The target is a BrnT family toxin from Moraxella.

Target sequence: MNQTHIINDITFEWDSNKALLISKTHGVTFQECATILFNPTTITKQDYRDYGERRFISTGCSDKARILTVVWTERYDKIRLITGFLASKDQIKEFYYG

Starting nanobody, numbered sequentially along the chain: QVQLQESGGGLVQPGGSLRLSCAASGDGFGFYIVGWYRQAPGHQRELVAVKIAPLITYYTESVKGRFTISRDNARKMVYLQMNSLKPEDTAVYYCNAGIGFGVPSDDSEDNYWGQGTQVTVSS

Co-folded model of the target and the binder:
């Protein structure tokens, strides 16, 4: 079941079951994940998957001062958050020294 | 390989406006993240604007509210509308296209630059 939220006039959506899963397994919420996308220090790479849907992988500092990695896509006029987790050691290195 | 060519620079008085254009050639333009950077004499190249996705755009603080980046994938064009120009905006402006933003890779073939267009704001 999709949930929707508006943050800075941008509509975000995510699956409610996935939101529960990442909260339990990674200790993050999609609400926090969305906040990294407004931080211009966030590193973003495109996922090269070939399905007509462009996915992005972003690593950045959240509004709780944690470095997160967030996988997302843009659908029509919404941003869909696919998953999120605390950044790996390699991703943290890339964020700071990259 | 993507090639980028900027145009639209010139001399303008403070408070004036310019629209920069960047024409892309090559395949896959719509896949790339596009941006504008600028370099003043004696300074490092700095970010002006980047369009990560249609809904996610970053601007450097000094240009927020004055500059607008846009793109037209069908025409393979990137634009920078510059309003309320100030002498501090004087620089060579470069168009950029790449598969990432903030990723350190000078030798990456995923990062392409134009030759630049001069913008001079002077009374």
């Amino acid at each position: 079941m999709n949930q929707t939220h508006i943050i800075n006039d941008i509509t975000f959506e995510w699956d409610s079951n996935k939101a529960l899963l990442i909260s339990k397994t990674h200790g993050v919420t999609f609400q926090e994940c969305a906040t990294i996308l407004f931080n211009p220090t966030t590193i973003t790479k495109q996922d090269y998957r070939d399905y007509g849907e462009r996915r992005f992988i972003s690593t950045g500092c959240s509004d709780k001062a944690r470095i997160l990695t967030v996988v997302w896509t843009e659908r029509y006029d919404k941003i869909r958050l696919i998953t999120g987790f605390l950044a790996s050691k390699d991703q943290i290195k890339e964020f700071y020294y990259g | 390989q993507v090639q980028l060519q900027e145009s639209g620079g010139g001399l303008v008085q403070p408070g004036g406006s310019l629209r920069l254009s960047c024409a892309a050639s090559g395949d896959g333009f719509g896949f790339y993240i596009v941006g504008w950077y600028r370099q003043a004499p004696g300074h490092q190249r700095e970010l002006v604007a980047v369009k990560i996705a249609p809904l996610i755009t970053y601007y450097t603080e000094s240009v927020k509210g004055r500059f607008t980046i846009s793109r037209d994938n069908a025409r393979k064009m990137v634009y920078l509308q510059m309003n309320s120009l100030k002498p501090e905006d004087t620089a060579v402006y470069y168009c950029n296209a790449g598969i990432g933003f903030g990723v350190p890779s000078d030798d990456s073939e995923d990062n392409y630059w134009g030759q630049g267009t001069q913008v001079t704001v002077s009374s």

All structures and outcomes described here are computational predictions, and none has been tested experimentally.

## Round 1: I33V/I56Y

I33V/I56Y yields a binder predicted to grip the target far less firmly than the starting design, which remains the baseline. Before the change, Ile33 in CDR1 rests against target Gln46, and Ile56 in CDR2 against target Trp72 and Ile79. The variant cannot be placed reliably on the target. Valine may leave a gap, or tyrosine may crowd its nonpolar neighbours.

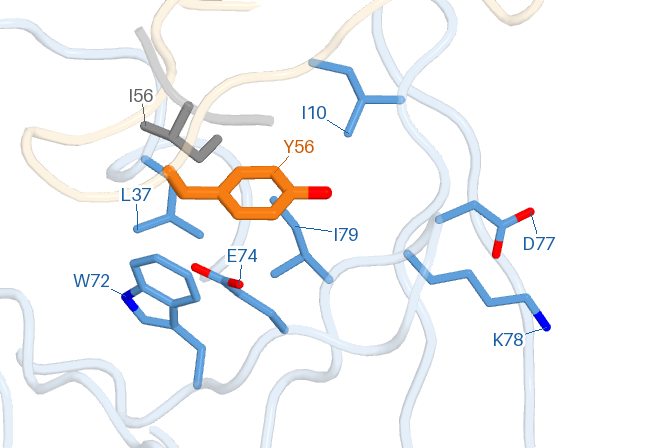
I56Y, with the old side chain in gray, the new one in orange and target residues, including Trp72 and Ile79, in blue. Here and below, any dashes link polar atoms that lie close in one sampled model; the description keeps to bonds found in a majority of the models.

## Round 2: F31I/L55I

Given F31I/L55I, the variant is expected to fall far short of the baseline in binding and is discarded. Phe31 in CDR1 lies against target Tyr48 and Arg54, while Leu55 in CDR2 fits among target Glu74, Asp77, Lys78 and Ile79. No dependable complex emerges afterwards. Isoleucine branches closer to the backbone than leucine and may fit that site poorly, although neither replacement is isolated.

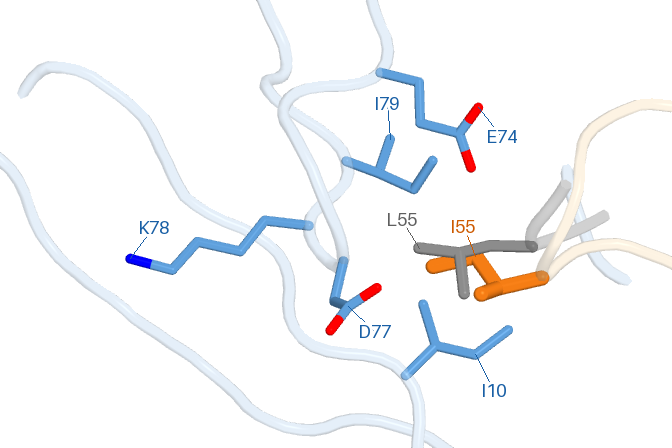
L55I beside target Ile10, Glu74, Asp77, Lys78 and Ile79.

## Round 3: G30N/F31I

Incorporating G30N/F31I is predicted to reduce affinity sharply, so the baseline stands. In CDR1, the backbones of Gly30 and Phe31 hydrogen-bond to target Arg54, and that of Phe31 also to target Gln46. Losing both a flexible glycine and an aromatic ring could reshape the loop, but the variant's placement is too uncertain to show this.

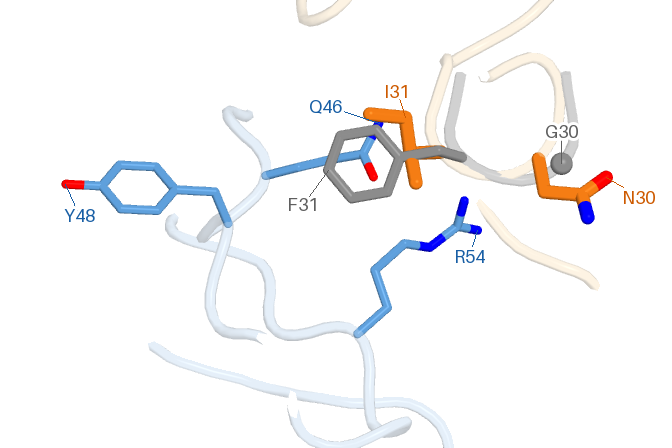
G30N/F31I laid onto the earlier design's pose, near target Gln46, Tyr48 and Arg54.

## Round 4: F31W/F101V

F31W/F101V brings essentially no change in predicted binding and is not adopted. Binder Trp31 keeps the backbone bond to target Gln46 and lies against target Gln46 and Arg54, though both CDR1 bonds to Arg54 disappear. In CDR3, Val101 pairs its backbone with that of target Thr44 just as Phe101 does, so this pairing appears not to need an aromatic side chain.

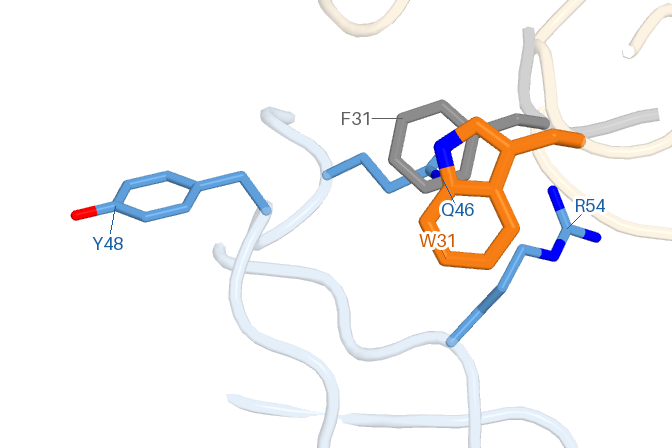
F31W beside target Gln46, Tyr48 and Arg54.

## Round 5: F31L/I52V

F31L/I52V yields a binder modelled to grip less firmly than the baseline, which is retained. Ile52 in CDR2 sits against target Thr44, Phe56 and Trp72, and binder Phe31 against target Tyr48 and Arg54. Both replacements are smaller and may cover these surfaces less fully, but the variant has no trustworthy orientation from which to judge.

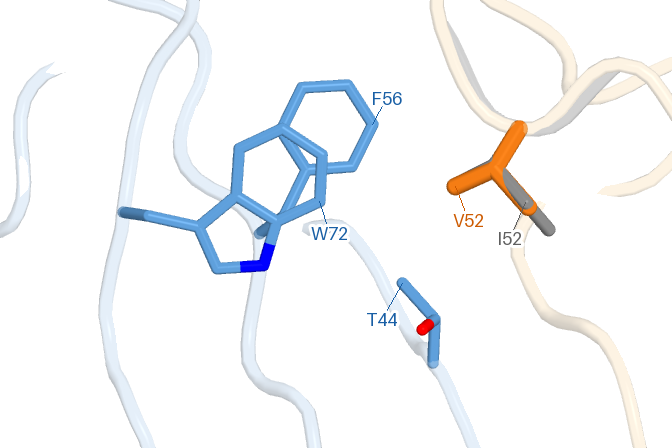
I52V facing target Thr44, Phe56 and Trp72.

## Round 6: I56L/F101W

Given I56L/F101W, binding is expected to fall well below the baseline, and the pair is dropped. Binder Ile56 touches target Trp72 and Ile79, while binder Phe101 pairs with the backbone of target Thr44. The new contacts cannot be assigned with confidence. Either the altered branching of leucine or the bulk of tryptophan could be responsible.

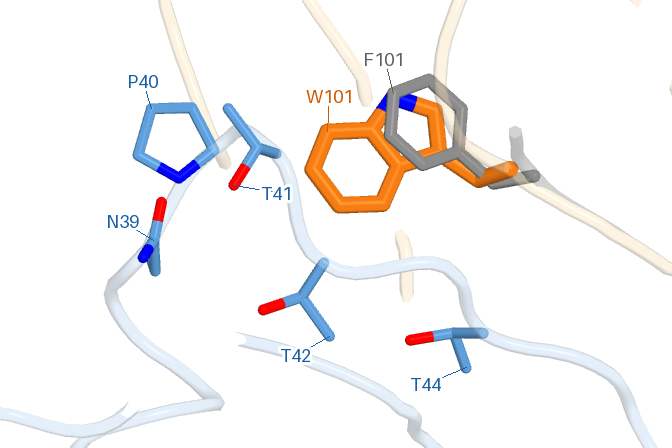
F101W near target Asn39, Pro40, Thr42 and Thr44.

## Round 7: F31R

Incorporating F31R is predicted to boost affinity greatly, and the variant becomes the baseline. Binder Arg31 retains the backbone bond to target Gln46 but gives up the bond to target Arg54, along with the packing of phenylalanine against target Tyr48 and Arg54. These losses do not explain the gain. A flexible, polar side chain may simply be easier to accommodate in this version of the loop.

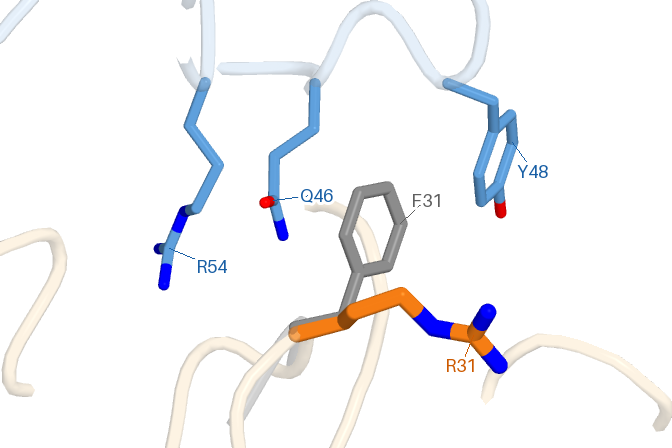
F31R beside target Gln46, Tyr48 and Arg54.

## Round 8: P104R

P104R leaves computed binding about level with the baseline, so proline stays. This CDR3 position touches Gly98, the last residue of the target, before and after the replacement. Since a rigid ring and a long cationic chain serve about equally, the contact seems to demand little of the side chain.

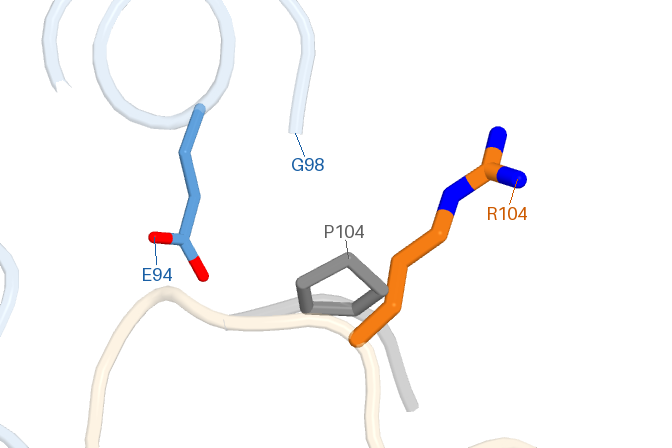
P104R near target Glu94 and Gly98.

## Round 9: I99H/G102Y

I99H/G102Y yields a binder predicted to hold the target much less firmly, and it is set aside. In CDR3, Ile99 pairs its backbone with that of target Gln46 and leans on target Tyr48, while Gly102 only grazes target Ile43. The variant finds no convincing binding position. A more polar residue at 99 or a large ring at 102 may disturb the pairing.

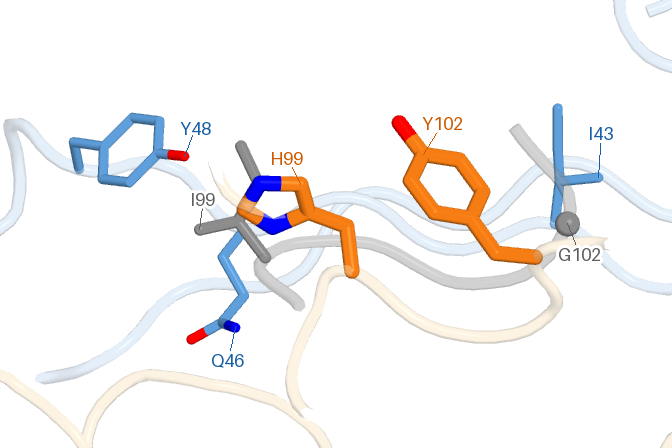
I99H/G102Y laid onto the earlier design's pose, near target Ile43, Gln46 and Tyr48.

## Round 10: Y58F/G98A

Y58F/G98A marks a large regression in predicted binding, and the baseline is unchanged. Tyr58 in CDR2 hydrogen-bonds to the backbone of target Leu37 and contacts target Leu37, Asn39 and Pro40. Binder Gly98 in CDR3 just reaches target Gln46. Phenylalanine lacks the hydroxyl, and alanine adds a methyl where space may be limited. Either could matter, and no reliable complex is obtained.

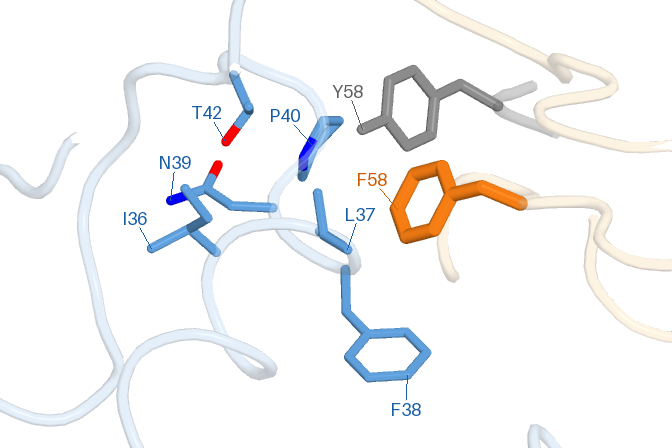
Y58F beside target Leu37, Phe38, Asn39 and Pro40.

## Round 11: I33A/I52T

Given I33A/I52T, the variant is expected to bind far more weakly than the baseline and is rejected. Binder Ile33 covers target Gln46, and binder Ile52 meets target Thr44 and Trp72. The variant's contacts are uncertain, but both replacements remove nonpolar surface, and threonine brings a hydroxyl that may be poorly suited to an aromatic patch.

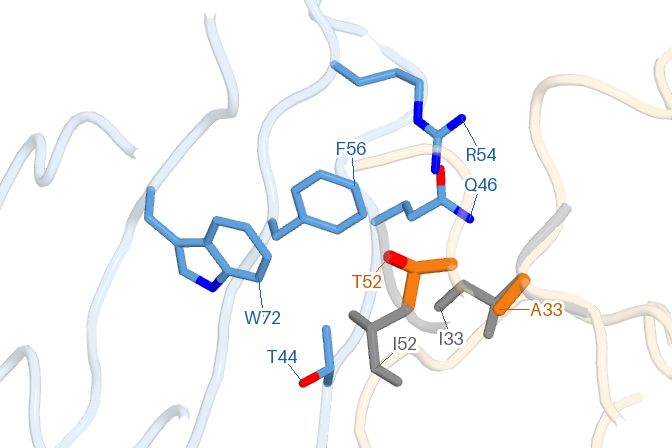
I33A/I52T laid onto the earlier design's pose, near target Thr44, Gln46, Phe56 and Trp72.

## Round 12: R31N/V103P

Incorporating R31N/V103P is predicted to reduce affinity, and neither replacement is kept. Binder Asn31 preserves the backbone bond to target Gln46 and adds one to target Arg54. In CDR3, Val103 touches target Lys45, whereas Pro103 meets target Ile43. The extra bond does not rescue the pair, perhaps because proline restricts the path of the loop.

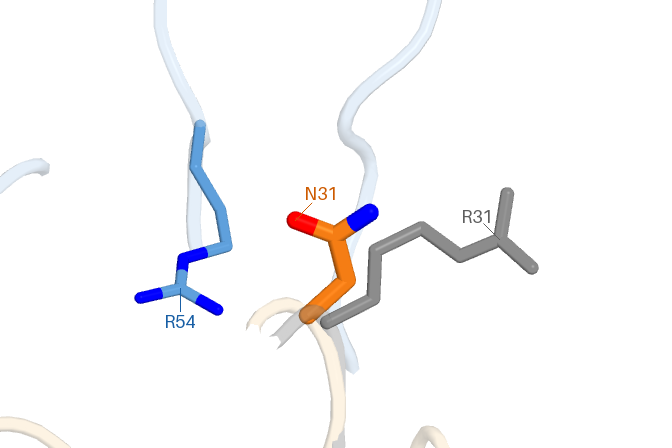
R31N beside target Arg54.

## Round 13: A53S/F101Y

A53S/F101Y is an improvement in predicted binding, and both replacements enter the baseline. In CDR2, Ala53 touches target Phe56 and Trp72, whereas Ser53 touches target Trp72 and Glu74 and hydrogen-bonds to the latter. Binder Tyr101 keeps the backbone pairing with target Thr44, adding contact with target Thr42 and a bond to the backbone of target Pro40. Each new hydroxyl appears to find a partner, though their contributions cannot be separated.

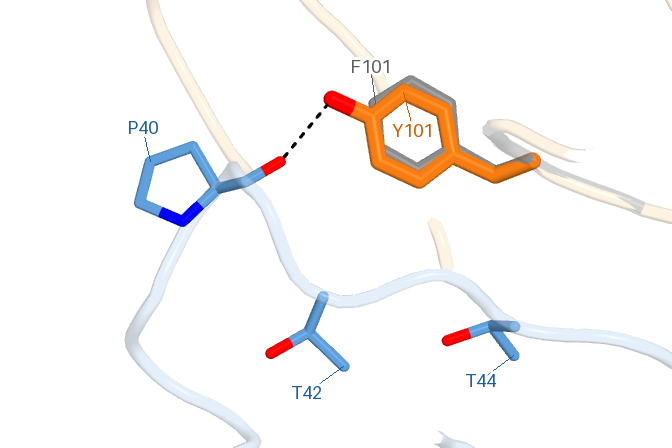
F101Y beside target Pro40, Thr42 and Thr44.

## Round 14: G98L/I99V

G98L/I99V yields a binder expected to grip far less firmly than the baseline, and it is not carried forward. Binder Gly98 lies at the edge of contact with target Gln46, while binder Ile99 bonds to that residue and rests on target Tyr48. The variant cannot be positioned with confidence. As in round 10, a side chain at binder position 98 may obstruct close approach, although shortening Ile99 could also contribute.

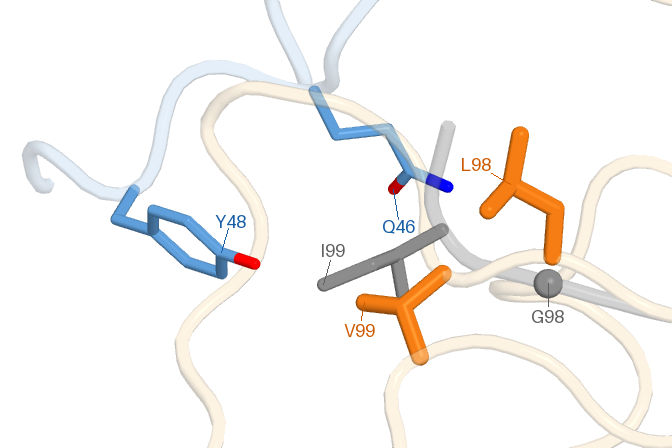
G98L/I99V laid onto the earlier design's pose, near target Gln46 and Tyr48.

## Round 15: V103P

Given V103P alone, the variant is expected to fall far short of the baseline in binding, so valine stays. Binder residue 103 exchanges its contact with target Lys45 for one with target Gly98, and binder Ile99 loses one backbone hydrogen bond to target Gln46. This effect four residues away suggests that proline distorts CDR3, which would also fit round 12.

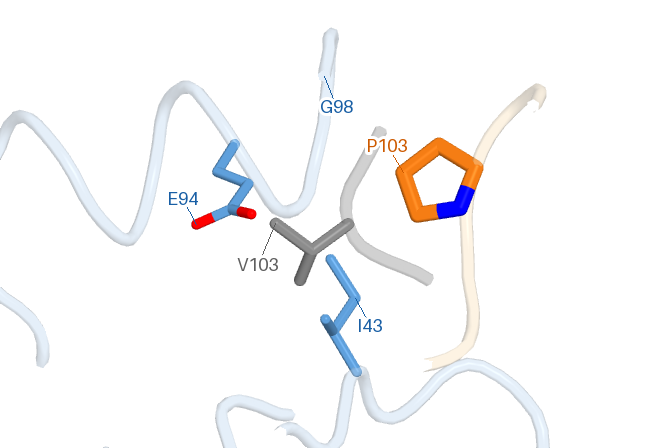
V103P with the old binder laid onto the new pose, near target Ile43, Glu94 and Gly98.

## Round 16: P54D/G100T

Incorporating P54D/G100T is predicted to boost affinity, giving a new baseline. In CDR3, Gly100 only brushes target Thr44 and Lys45, whereas Thr100 settles against Lys45. In CDR2, Asp54 replaces the packing of proline against target Glu74 with a backbone hydrogen bond, at the price of bringing two negative charges together. Binder Ile99 loses a bond to target Gln46, and binder Val103 leaves target Lys45. The new contacts presumably outweigh these costs, but neither replacement can be credited alone.

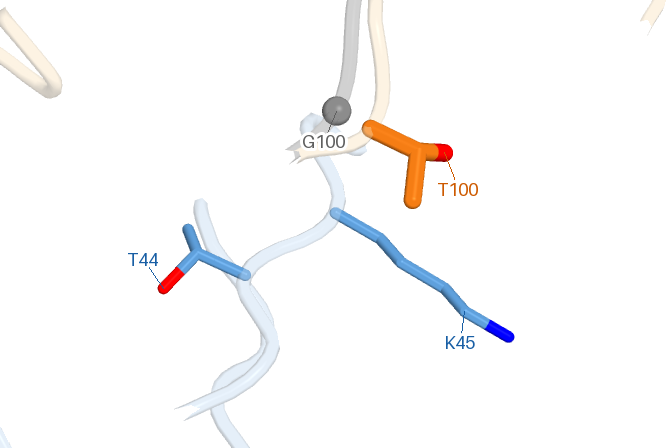
G100T beside target Thr44 and Lys45.

## Round 17: Y101S

Y101S is a regression from the baseline in modelled binding, and tyrosine is retained. Binder Ser101 keeps the pairing with target Thr44 and adds another bond to its backbone, but the bond to target Pro40 is lost. Binder Val103 and Pro104 also part from target Glu94 and Gly98, respectively. A hydroxyl seems most useful here on a side chain long enough to reach target Pro40.

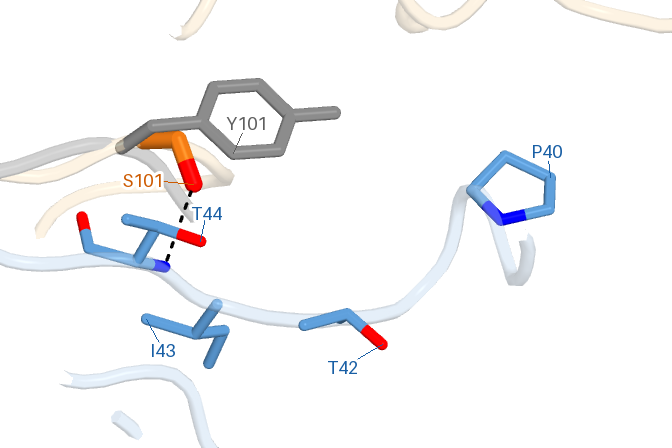
Y101S near target Pro40, Thr42, Ile43 and Thr44.

## Round 18: L55D

L55D yields a binder predicted to grip much less firmly, and the baseline stands. Binder Leu55 nestles among target Ile10, Glu74, Asp77, Lys78 and Ile79, with a backbone bond to Glu74. With aspartate, no credible arrangement of the complex is found. The likely cause is lost hydrophobic packing, compounded by a negative charge beside two acidic target residues.

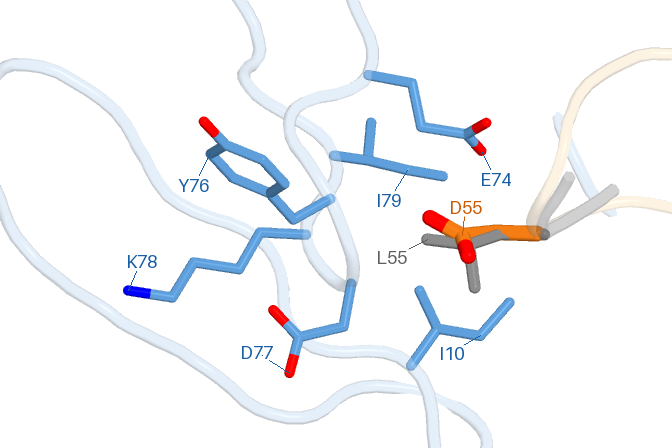
L55D laid onto the earlier design's pose, among target Ile10, Glu74, Asp77, Lys78 and Ile79.

## Round 19: G30D/R31I

Given G30D/R31I, the variant is expected to roughly equal the baseline in binding and does not displace it. Binder Asp30, like glycine, makes only marginal contact with target Arg54. Binder Ile31, like arginine in this baseline, bonds through its backbone to target Gln46 and touches target Tyr48, which gains a hydrogen bond from binder Asp110. A positive charge at binder position 31 thus seems dispensable here, and isoleucine tolerable despite rounds 2 and 3.

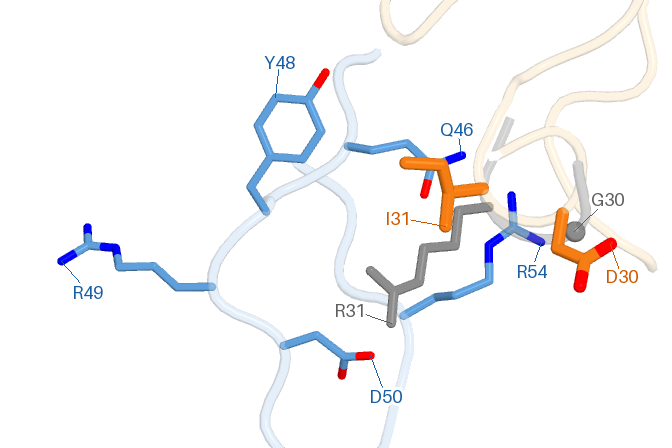
G30D/R31I near target Gln46, Tyr48 and Arg54.

## What the target favors

The best design overall is the round 16 baseline, F31R/A53S/P54D/G100T/F101Y. It is predicted to bind far better than the starting nanobody, with a confidently modelled interface.

Final sequence: QVQLQESGGGLVQPGGSLRLSCAASGDGFGRYIVGWYRQAPGHQRELVAVKISDLITYYTESVKGRFTISRDNARKMVYLQMNSLKPEDTAVYYCNAGITYGVPSDDSEDNYWGQGTQVTVSS

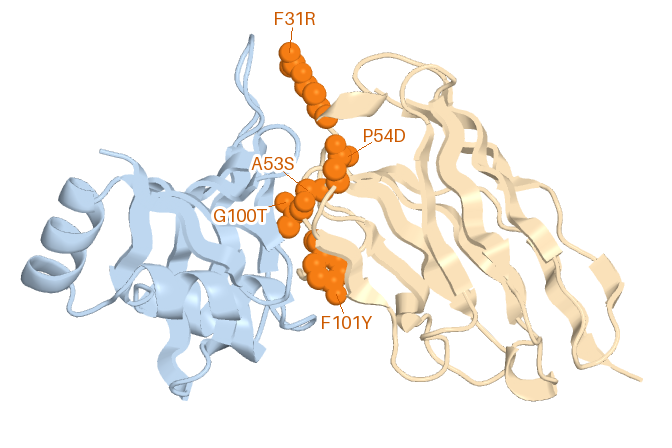
The final complex, with the target in pale blue, the binder in pale orange and side chains that differ from the start as orange spheres.

The predictions favor a CDR2 that combines hydrophobic packing with a few hydrogen bonds. Binder Ile52, Leu55 and Ile56 cover the surface around target Trp72, Ile79 and Ile10, while binder Ser53 bonds to target Glu74 and binder Tyr58 to the backbone of target Leu37. Every variant altering one of the three aliphatic residues or Tyr58 fares worse, although only Leu55 is tested alone. Binder Asp54 is accommodated beside target Glu74, which need not mean that its charge helps.

In CDR3, the predictions favor backbone pairing of binder Ile99 and Tyr101 with target Gln46 and Thr44. Tyrosine at 101 also reaches target Pro40, and the favored loop has glycine at 98, threonine at 100 and valine at 103. In CDR1, it is prudent to keep Ile33. Arginine at 31 gives the one large gain over a baseline, yet that position accepts other side chains in some combinations, and binder position 104 takes either proline or arginine.

The clearest replacements to avoid in the binder are aspartate at 55, proline at 103 and serine in place of Tyr101. On the weaker evidence of paired replacements, the predictions also disfavor shrinking Ile33 or Ile52, changing Ile56 or Ile99, removing the hydroxyl of Tyr58, and adding a side chain at 98.